Designing an antibody Fv against a Hymenobacteraceae histidine kinase

Target, the histidine kinase or possibly one domain of it: MNAAQSDLQQLRIKLILFKSKVRSAVYGGTPDEEFFSSSGPVSQWFRTIGAVRYSHLAEYSAMAKIFKELQTTAAHLIGLYRSGKIEEAHEGLQNIDKLSEQLTRLISALEVRLV

Starting Fv, numbered sequentially along each chain: VH: QVQLPESGPRLVKPSETLSLTCSVSGESISNSHYLWTWIRQHPGKGLEWIGNIAHTGSTDYSPSLKTRLTISIDTSKNQFYLRLNSATAADTAVYYCARLIYLSYGGRTEPTGLDVWGQGTTVTVSS VL: DIVMTQSPLSLPVTPGEPASISCRSSQSSPDRDRSIPADWYLQKPGQSPQLLIYLNLVRGSGVPDRFSGSGSGTYFTLKISRVEAEDVGVYYCMQATDYPITFGQGTKVEIK

This is the structural model for those sequences.
Amino acid sequence: MNAAQSDLQQLRIKLILFKSKVRSAVYGGTPDEEFFSSSGPVSQWFRTIGAVRYSHLAEYSAMAKIFKELQTTAAHLIGLYRSGKIEEAHEGLQNIDKLSEQLTRLISALEVRLV
Amino acid sequence: QVQLPESGPRLVKPSETLSLTCSVSGESISNSHYLWTWIRQHPGKGLEWIGNIAHTGSTDYSPSLKTRLTISIDTSKNQFYLRLNSATAADTAVYYCARLIYLSYGGRTEPTGLDVWGQGTTVTVSS
Amino acid sequence: DIVMTQSPLSLPVTPGEPASISCRSSQSSPDRDRSIPADWYLQKPGQSPQLLIYLNLVRGSGVPDRFSGSGSGTYFTLKISRVEAEDVGVYYCMQATDYPITFGQGTKVEIK
Repeated sequence: MNAAQSDLQQLRIKLILFKSKVRSAVYGGTPDEEFFSSSGPVSQWFRTIGAVRYSHLAEYSAMAKIFKELQTTAAHLIGLYRSGKIEEAHEGLQNIDKLSEQLTRLISALEVRLV
Repeated sequence: QVQLPESGPRLVKPSETLSLTCSVSGESISNSHYLWTWIRQHPGKGLEWIGNIAHTGSTDYSPSLKTRLTISIDTSKNQFYLRLNSATAADTAVYYCARLIYLSYGGRTEPTGLDVWGQGTTVTVSS
Repeated sequence: DIVMTQSPLSLPVTPGEPASISCRSSQSSPDRDRSIPADWYLQKPGQSPQLLIYLNLVRGSGVPDRFSGSGSGTYFTLKISRVEAEDVGVYYCMQATDYPITFGQGTKVEIK
């Protein structure tokens, strides 16, 4: 596994954790506010590894766009849950799943460019 | 640069077999990140997908052509092939080979992006 | 089969102006956690098609940044922020998520 494959695998693992933490937060768990902040591990990957090594690639630009939408959606669902709109928060997990899948496709597309 | 020139007879008689070769240069046809694709374009019409082949020999065929269609691959020659049996005038078209990105992750696969195309070859089916 | 329907089928343009082409799929993804992405291709007069956009929004190699794409559900859009004379030709959308792979009918873009 080369350095690029390692970078992208780290991001995949962080996204799995991101999805898990969103689900936990809308099913009664304590929201991990630091994880979802701009200093959280997914945001850090984009700001450091991604921005330095991959920002010239169209696949990376698309990844960054989708991650922003994913963050916004996660914040929205957690807000719905906290305001008592529990069913709406649960229904919205479908959008988290769709955005996560879209980002996973883009990670794989970036990997194809690097080989 | 990757190139995918098509070759083969430009005139085919009705009921005979239409046979084309795509020669891949600039990379190995054994790259698992891609499917190798045939597409055609009838005179004055749009694009029609014919089929794909993976380096393993696994194929996907257009249902409308499937009964007459064989796509094959020879990795030692870095080539893949189109055979369309029982040709008719309706098979007259420009034929393209193309490289299709093939994403594989988490137990899923997804083809997307025909990122390299051949120059195309016109095949006429006429007596 | 998923039918990809383009609009408009003919698009006269003035260089320097924006242009937009839409594409609709006849179905959405059967998986609730997925969507069907679209690709976009340009066939210039007398040439082979070339990739413009794949996965709704990723520019192909060497494609200028005036081209952008988006998609939501069954509706997909290609935008050209400032049309240039070299952008004339026939534009096709495509889906490859569900076999058979299918293209739209084409949109002919030409200078008016």

All structures and outcomes here come from computation, and none has been measured in an experiment.

1. Heavy-chain R99 sits near the like charge of target R113, while light-chain Y54 hydrogen-bonds to target E59 and rests against A109. Is the R99A+Y54R mutant predicted to bind more poorly than the starting design? Yes, more poorly. The Fv docks differently, with R54 against target I13 and I16 and A99 making no lasting contact. Any relief from repulsion is apparently outweighed, perhaps by the loss of the tyrosine.

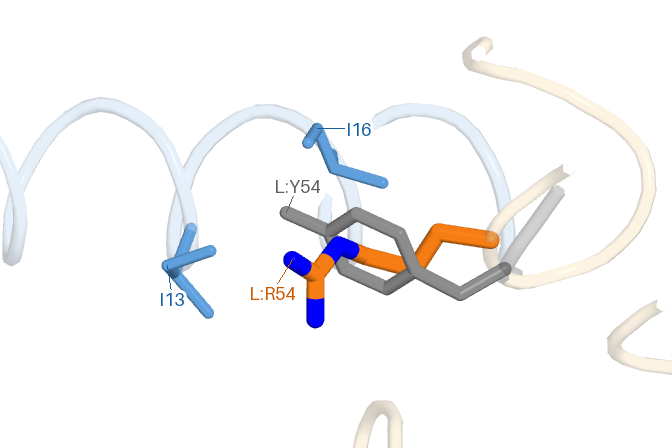
Light-chain Y54R near target I13 and I16, designs superimposed, with the old side chain gray, the new one orange and target residues blue. These views use one predicted model apiece and draw its polar contacts as dashes; the text follows the consensus of the predictions, so the two can differ.

2. Heavy-chain L103, in CDR-H3, lies against target R105, S108 and A109. Would one expect L103I+Y54T, which also replaces the light-chain tyrosine, to bind less well than the starting design? Yes, far weaker binding is predicted. The pose shifts, taking I103 to target I13, K14 and P41 and leaving T54 without a steady partner. Both new side chains branch close to the backbone and may fit the original helical surface badly.

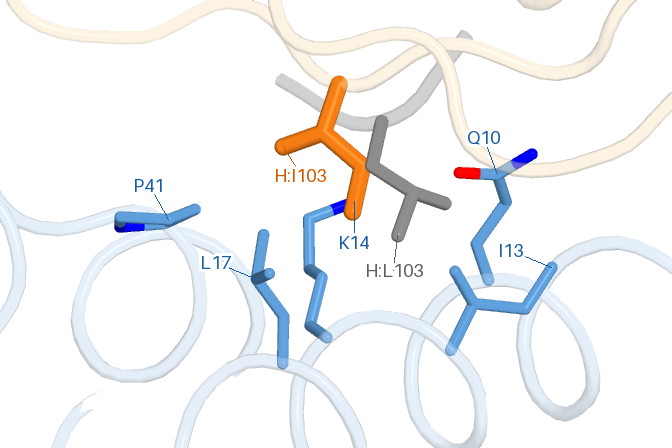
Heavy-chain L103I with target I13, K14 and P41, designs superimposed.

3. Heavy-chain D115 forms a salt bridge with target R113, and light-chain D33 lies against target D97. Is D115E+D33N a better binder in the model than the starting design? Yes, it is better, and both substitutions carry forward. E115 keeps the bridge and N33 still meets D97. Light-chain S35 and Y54 gain hydrogen bonds to target R105 and R113, respectively, and light-chain L57 reaches target K65. Removing an acid beside an acid probably helps, as might glutamate's longer reach, but the effects cannot be separated.

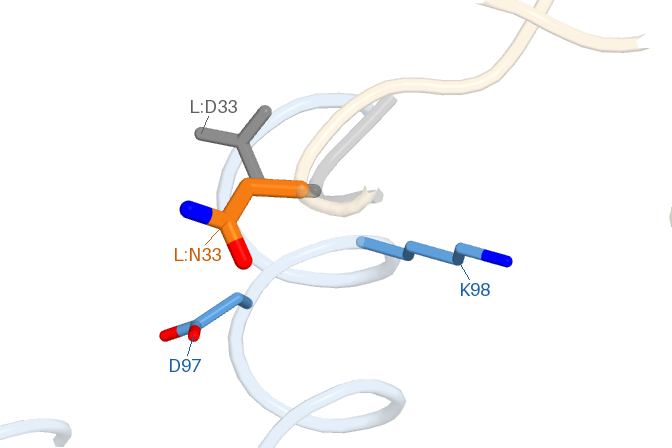
Light-chain D33N beside target D97 and K98.

4. Heavy-chain G106 has no stable contact, and heavy-chain R108 now only grazes target E101. Is G106D+R108Y a poorer predicted binder than the best design so far? No, it is a better one, and both substitutions are kept. D106 merely brushes target T104, and Y108 has no steady partner. Heavy-chain S104 gains a backbone hydrogen bond to target S108 and light-chain L57 meets target L106, while some contacts with target D97, E101 and R105 lapse. The benefit may be indirect, through the shape of CDR-H3.

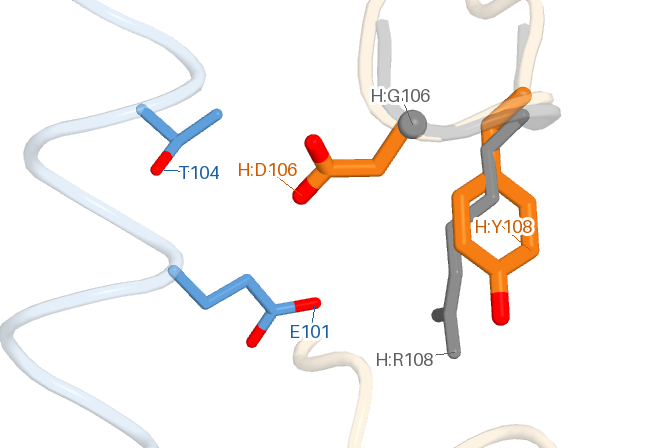
Heavy-chain G106D and R108Y near target E101 and T104.

5. Heavy-chain L103 covers target S108 and A109, while light-chain S35 hydrogen-bonds to target E101 and R105 through both backbone and side chain. Is weaker binding predicted for L103T+S35K? Yes, much weaker, and the model cannot place the Fv reliably. Threonine offers less nonpolar surface, and lysine would bring a positive charge beside R105, so either could be responsible.

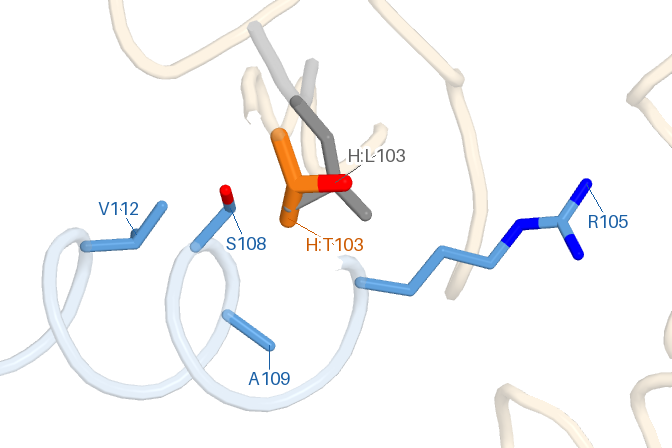
Heavy-chain L103T laid onto the earlier pose, with target R105, S108, A109 and V112.

6. Heavy-chain I101 lightly touches target V112 and R113, and light-chain S35 holds target E101 and R105. Does I101F+S35A improve predicted binding? No, it is far poorer. F101 presses against target A109, V112 and R113, and A35 retains only the backbone bond to R105. Heavy-chain Y34 loses target V112, and light-chain Y54 loses its packing against E59 and A109. The bulky ring may be crowding out its neighbors.

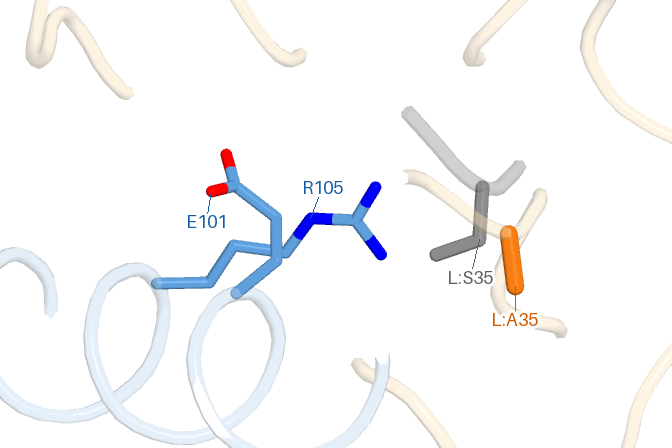
Light-chain S35A with target E101 and R105.

7. Light-chain R34 lies against target E101 but near the like charge of R105, and light-chain S35 bonds to both target residues. Is R34W+S35I modelled as a poorer binder than the best design so far? Yes, poorer. W34 contacts target K98 and E101, I35 keeps just the backbone bond to R105, and light-chain L57 loses target L106. Large nonpolar groups probably suit this charged patch less well.

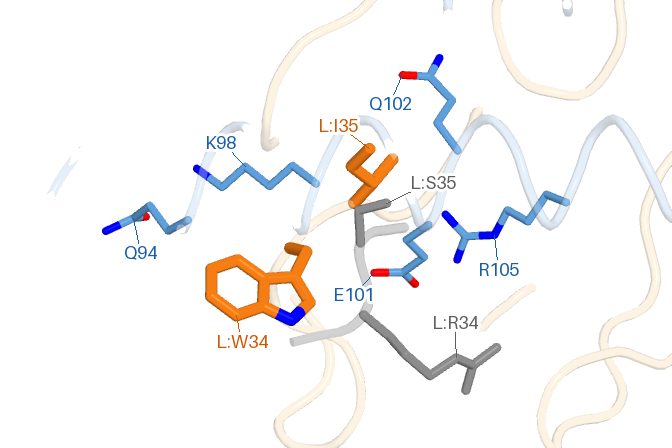
Light-chain R34W and S35I near target K98, E101 and R105.

8. Light-chain L57 nestles against target A62, I66 and L106, and light-chain R34 against E101. Should R34F+L57F be expected to bind less well? Yes, weaker binding is predicted. F34 meets only target K98, F57 meets only I66, and light-chain S35 loses its side-chain bond to R105. Leucine seems to fit its hydrophobic patch better than a flat ring does, though losing the arginine may also count.

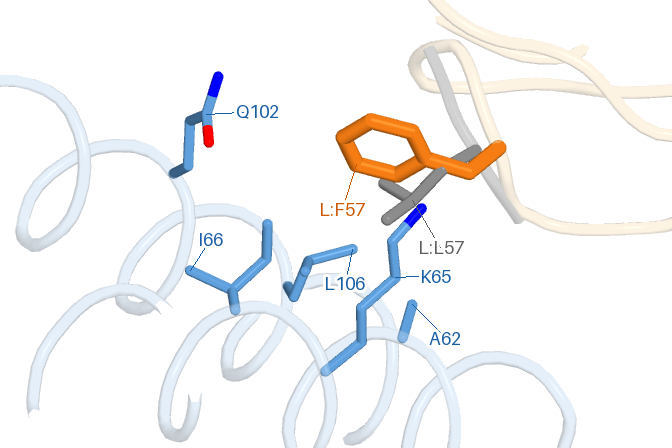
Light-chain L57F with target A62, I66 and L106.

9. Heavy-chain D106 skims target T104, and light-chain L55 rests on target R105 and L106. Does the model favor D106L+L55M over the best design so far? No, it predicts poorer binding. L106 of the heavy chain finds no partner. M55 extends to target A109, but light-chain Y54 loses that residue, light-chain L57 loses target L106, and the heavy-chain S104 backbone bond disappears. Methionine may be taking space its neighbors used, or the altered CDR-H3 may shift.

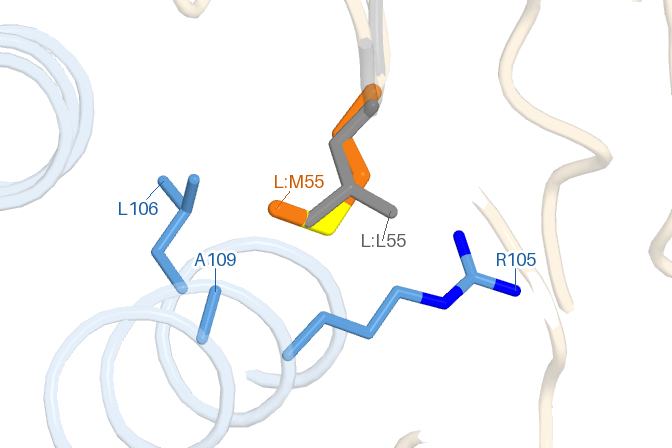
Light-chain L55M with target R105, L106 and A109.

10. Heavy-chain S104 bonds through its backbone to target S108, while light-chain Y99 has no lasting contact. Is S104K+Y99R a poorer predicted binder? No, an equivalent one, so the best design so far stands. K104 only grazes S108, and R99 of the light chain remains unengaged. Both side chains probably have room outside the interface, and the backbone bond appears dispensable.

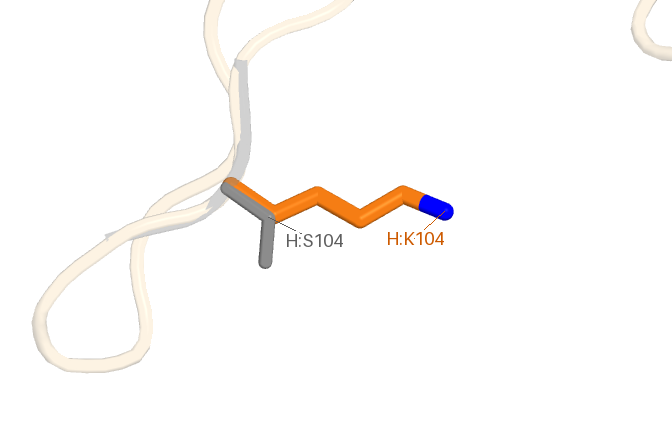
Close-up of heavy-chain S104K, with no target residue near enough to draw.

11. Light-chain T97 brushes target R105, which light-chain S35 bonds to along with E101. Would S35A+T97G be expected to bind less well? No, comparable binding is predicted, and the mutant is not adopted. A35 keeps the backbone bond to R105 and G97 makes no contact, while heavy-chain L103 regains R105 and light-chain L55 gains a backbone bond to target Q102. The serine hydroxyl thus seems optional, which makes I101F the likelier cause of the drop in mutant 6.

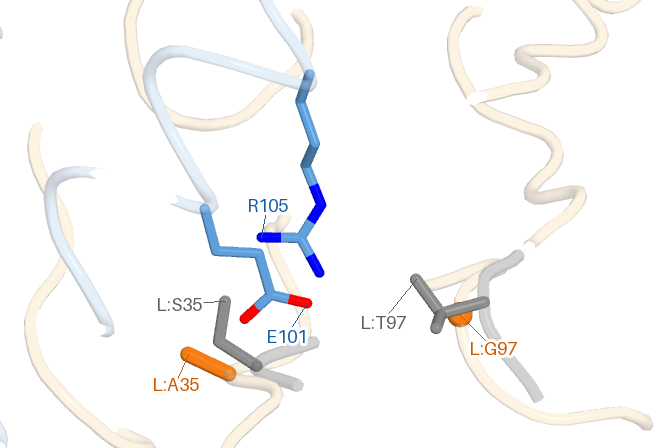
Light-chain S35A and T97G near target E101 and R105.

12. Light-chain L57 spans target A62, I66 and L106, and light-chain T97 sits at the edge of R105. Is L57V+T97D predicted to be the better binder? No, the poorer. V57 scarcely reaches A62 and L106, D97 of the light chain finds no partner, and hydrogen bonds from heavy-chain S104 and light-chain S35 are lost. Valine is probably too short for the patch, although the new acid may contribute.

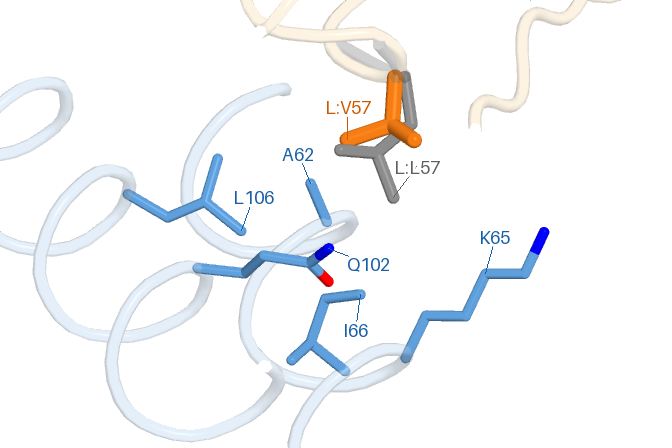
Light-chain L57V with target A62, I66 and L106.

13. Heavy-chain L103 lies over target S108 and A109, and light-chain Y54 hydrogen-bonds to target E59 and R113 while covering A109. Is L103V+Y54A computed to bind more poorly? Yes, far more poorly. The Fv moves, bringing V103 to target A51 and A54 to target V52. Shrinking both side chains presumably removes the packing around A109 that holds the original pose.

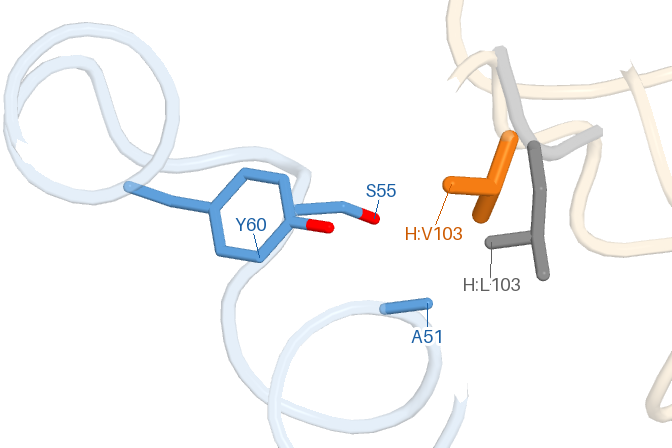
Heavy-chain L103V near target A51, S55 and Y60, designs superimposed.

14. Heavy-chain H33 sits against target V112 and V115, and light-chain R59 just reaches target A58. Would one expect H33I+R59Y to bind less well than the best design so far? Yes, much less well, and no trustworthy pose emerges. The contacts do not explain this, since isoleucine would seem a reasonable partner for valines.

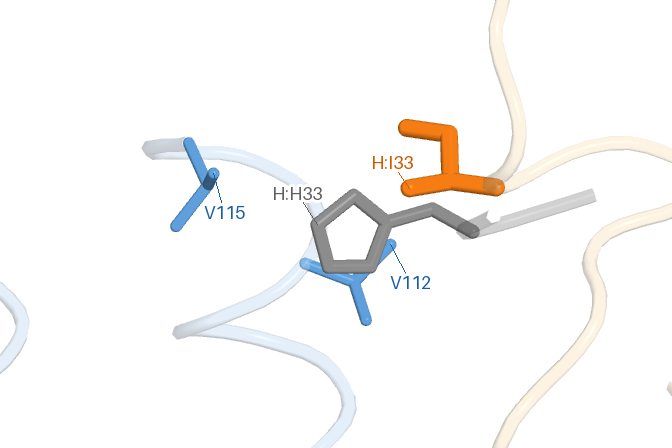
Heavy-chain H33I with target V112 and V115.

15. Heavy-chain L103 and S104 both engage target S108, with L103 also on A109. Does L103M+S104R bind better in the model? No, it is predicted to bind more poorly. Yet M103 keeps both contacts and adds target R105, R104 keeps the backbone bond, and heavy-chain I101 settles against target V112. The contacts offer no clear reason. Since lysine was tolerated at 104, methionine's flexibility is one possible cause.

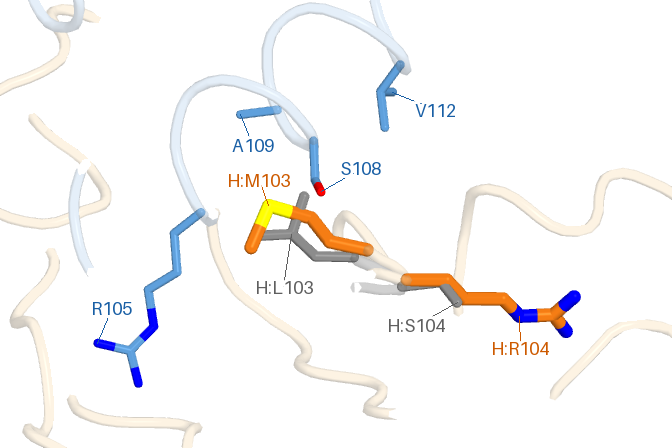
Heavy-chain L103M and S104R with target R105, S108, A109 and V112.

16. Heavy-chain E115 pairs with target R113, and light-chain S35 with target E101 and R105. Is E115G+S35K a poorer predicted binder? Yes, far poorer. G115 loses the salt bridge, K35 keeps only the backbone bond to R105, and the bonds from light-chain Y54 to R113 and heavy-chain S104 to target S108 vanish. Leaving R113 unpaired is plausibly costly, but lysine at 35 also featured in the large drop of mutant 5.

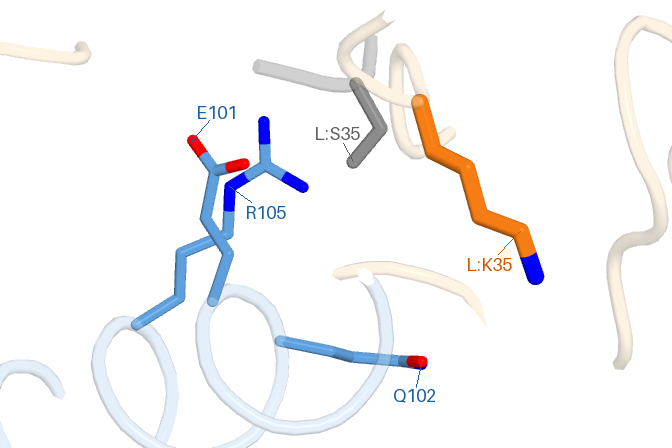
Light-chain S35K with target E101, Q102 and R105.

17. Heavy-chain L103 and light-chain Y54 both rest on target A109, with the tyrosine also bonding to E59 and R113. Is weaker binding predicted for L103N+Y54N? Yes, far weaker, and the model settles on no dependable arrangement. Small polar amides are unlikely to replace the packing of a leucine and an aromatic ring.

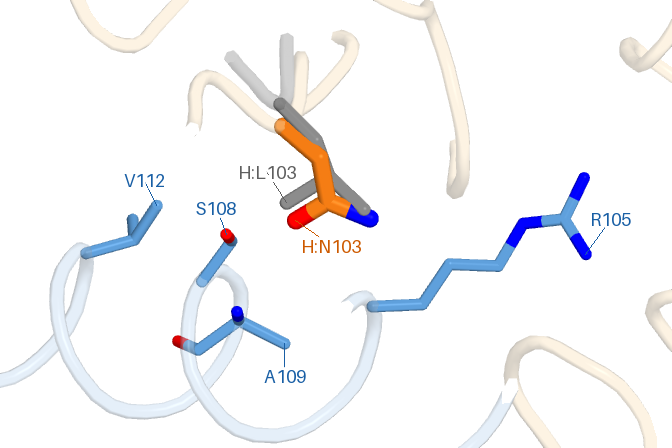
Heavy-chain L103N laid onto the earlier pose, with target R105, S108, A109 and V112.

The best design overall is mutant 4, which combines heavy-chain G106D+R108Y+D115E with light-chain D33N. It is predicted to bind far better than the starting design, and its interface is modelled with confidence.

Final sequence: VH: QVQLPESGPRLVKPSETLSLTCSVSGESISNSHYLWTWIRQHPGKGLEWIGNIAHTGSTDYSPSLKTRLTISIDTSKNQFYLRLNSATAADTAVYYCARLIYLSYDGYTEPTGLEVWGQGTTVTVSS VL: DIVMTQSPLSLPVTPGEPASISCRSSQSSPDRNRSIPADWYLQKPGQSPQLLIYLNLVRGSGVPDRFSGSGSGTYFTLKISRVEAEDVGVYYCMQATDYPITFGQGTKVEIK

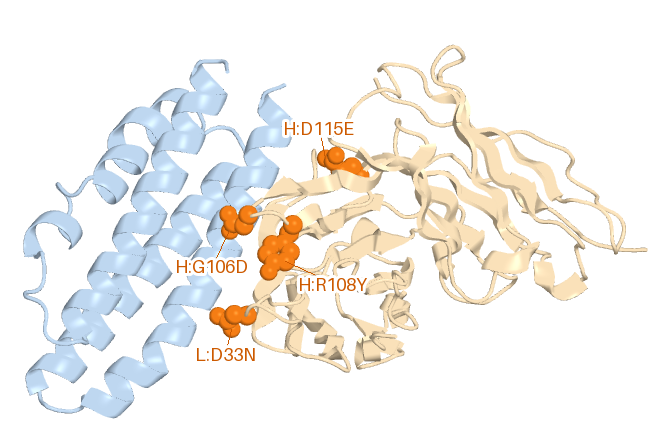
The final complex, with the target pale blue, the binder pale orange and side chains that differ from the start as orange spheres.

The predictions favor a binder that covers the target helix from E101 to R113 and the neighboring stretch from A58 to I66. Around target A109, they favor leucine at heavy-chain 103 and tyrosine at light-chain 54, whose hydroxyl can bond to target E59 and R113. The hydrophobic patch of target A62, I66 and L106 suits light-chain L55 and L57, while heavy-chain H33 and Y34 cover the target around V112.

The target's arginines are met by acids, heavy-chain E110 for R105 and E115 for R113. Near target E101 and R105, the predictions favor light-chain R34 and a small residue, serine or alanine, at 35. They also favor neutral light-chain N33 near target D97, and heavy-chain D106 with Y108 at the margin.

Because substitutions came in pairs, each individual preference is an inference. With that caution, the predictions argue against replacing heavy-chain L103 or light-chain Y54, resizing light-chain L57, adding bulk at heavy-chain 101 or light-chain 35, and removing the acid that faces target R113.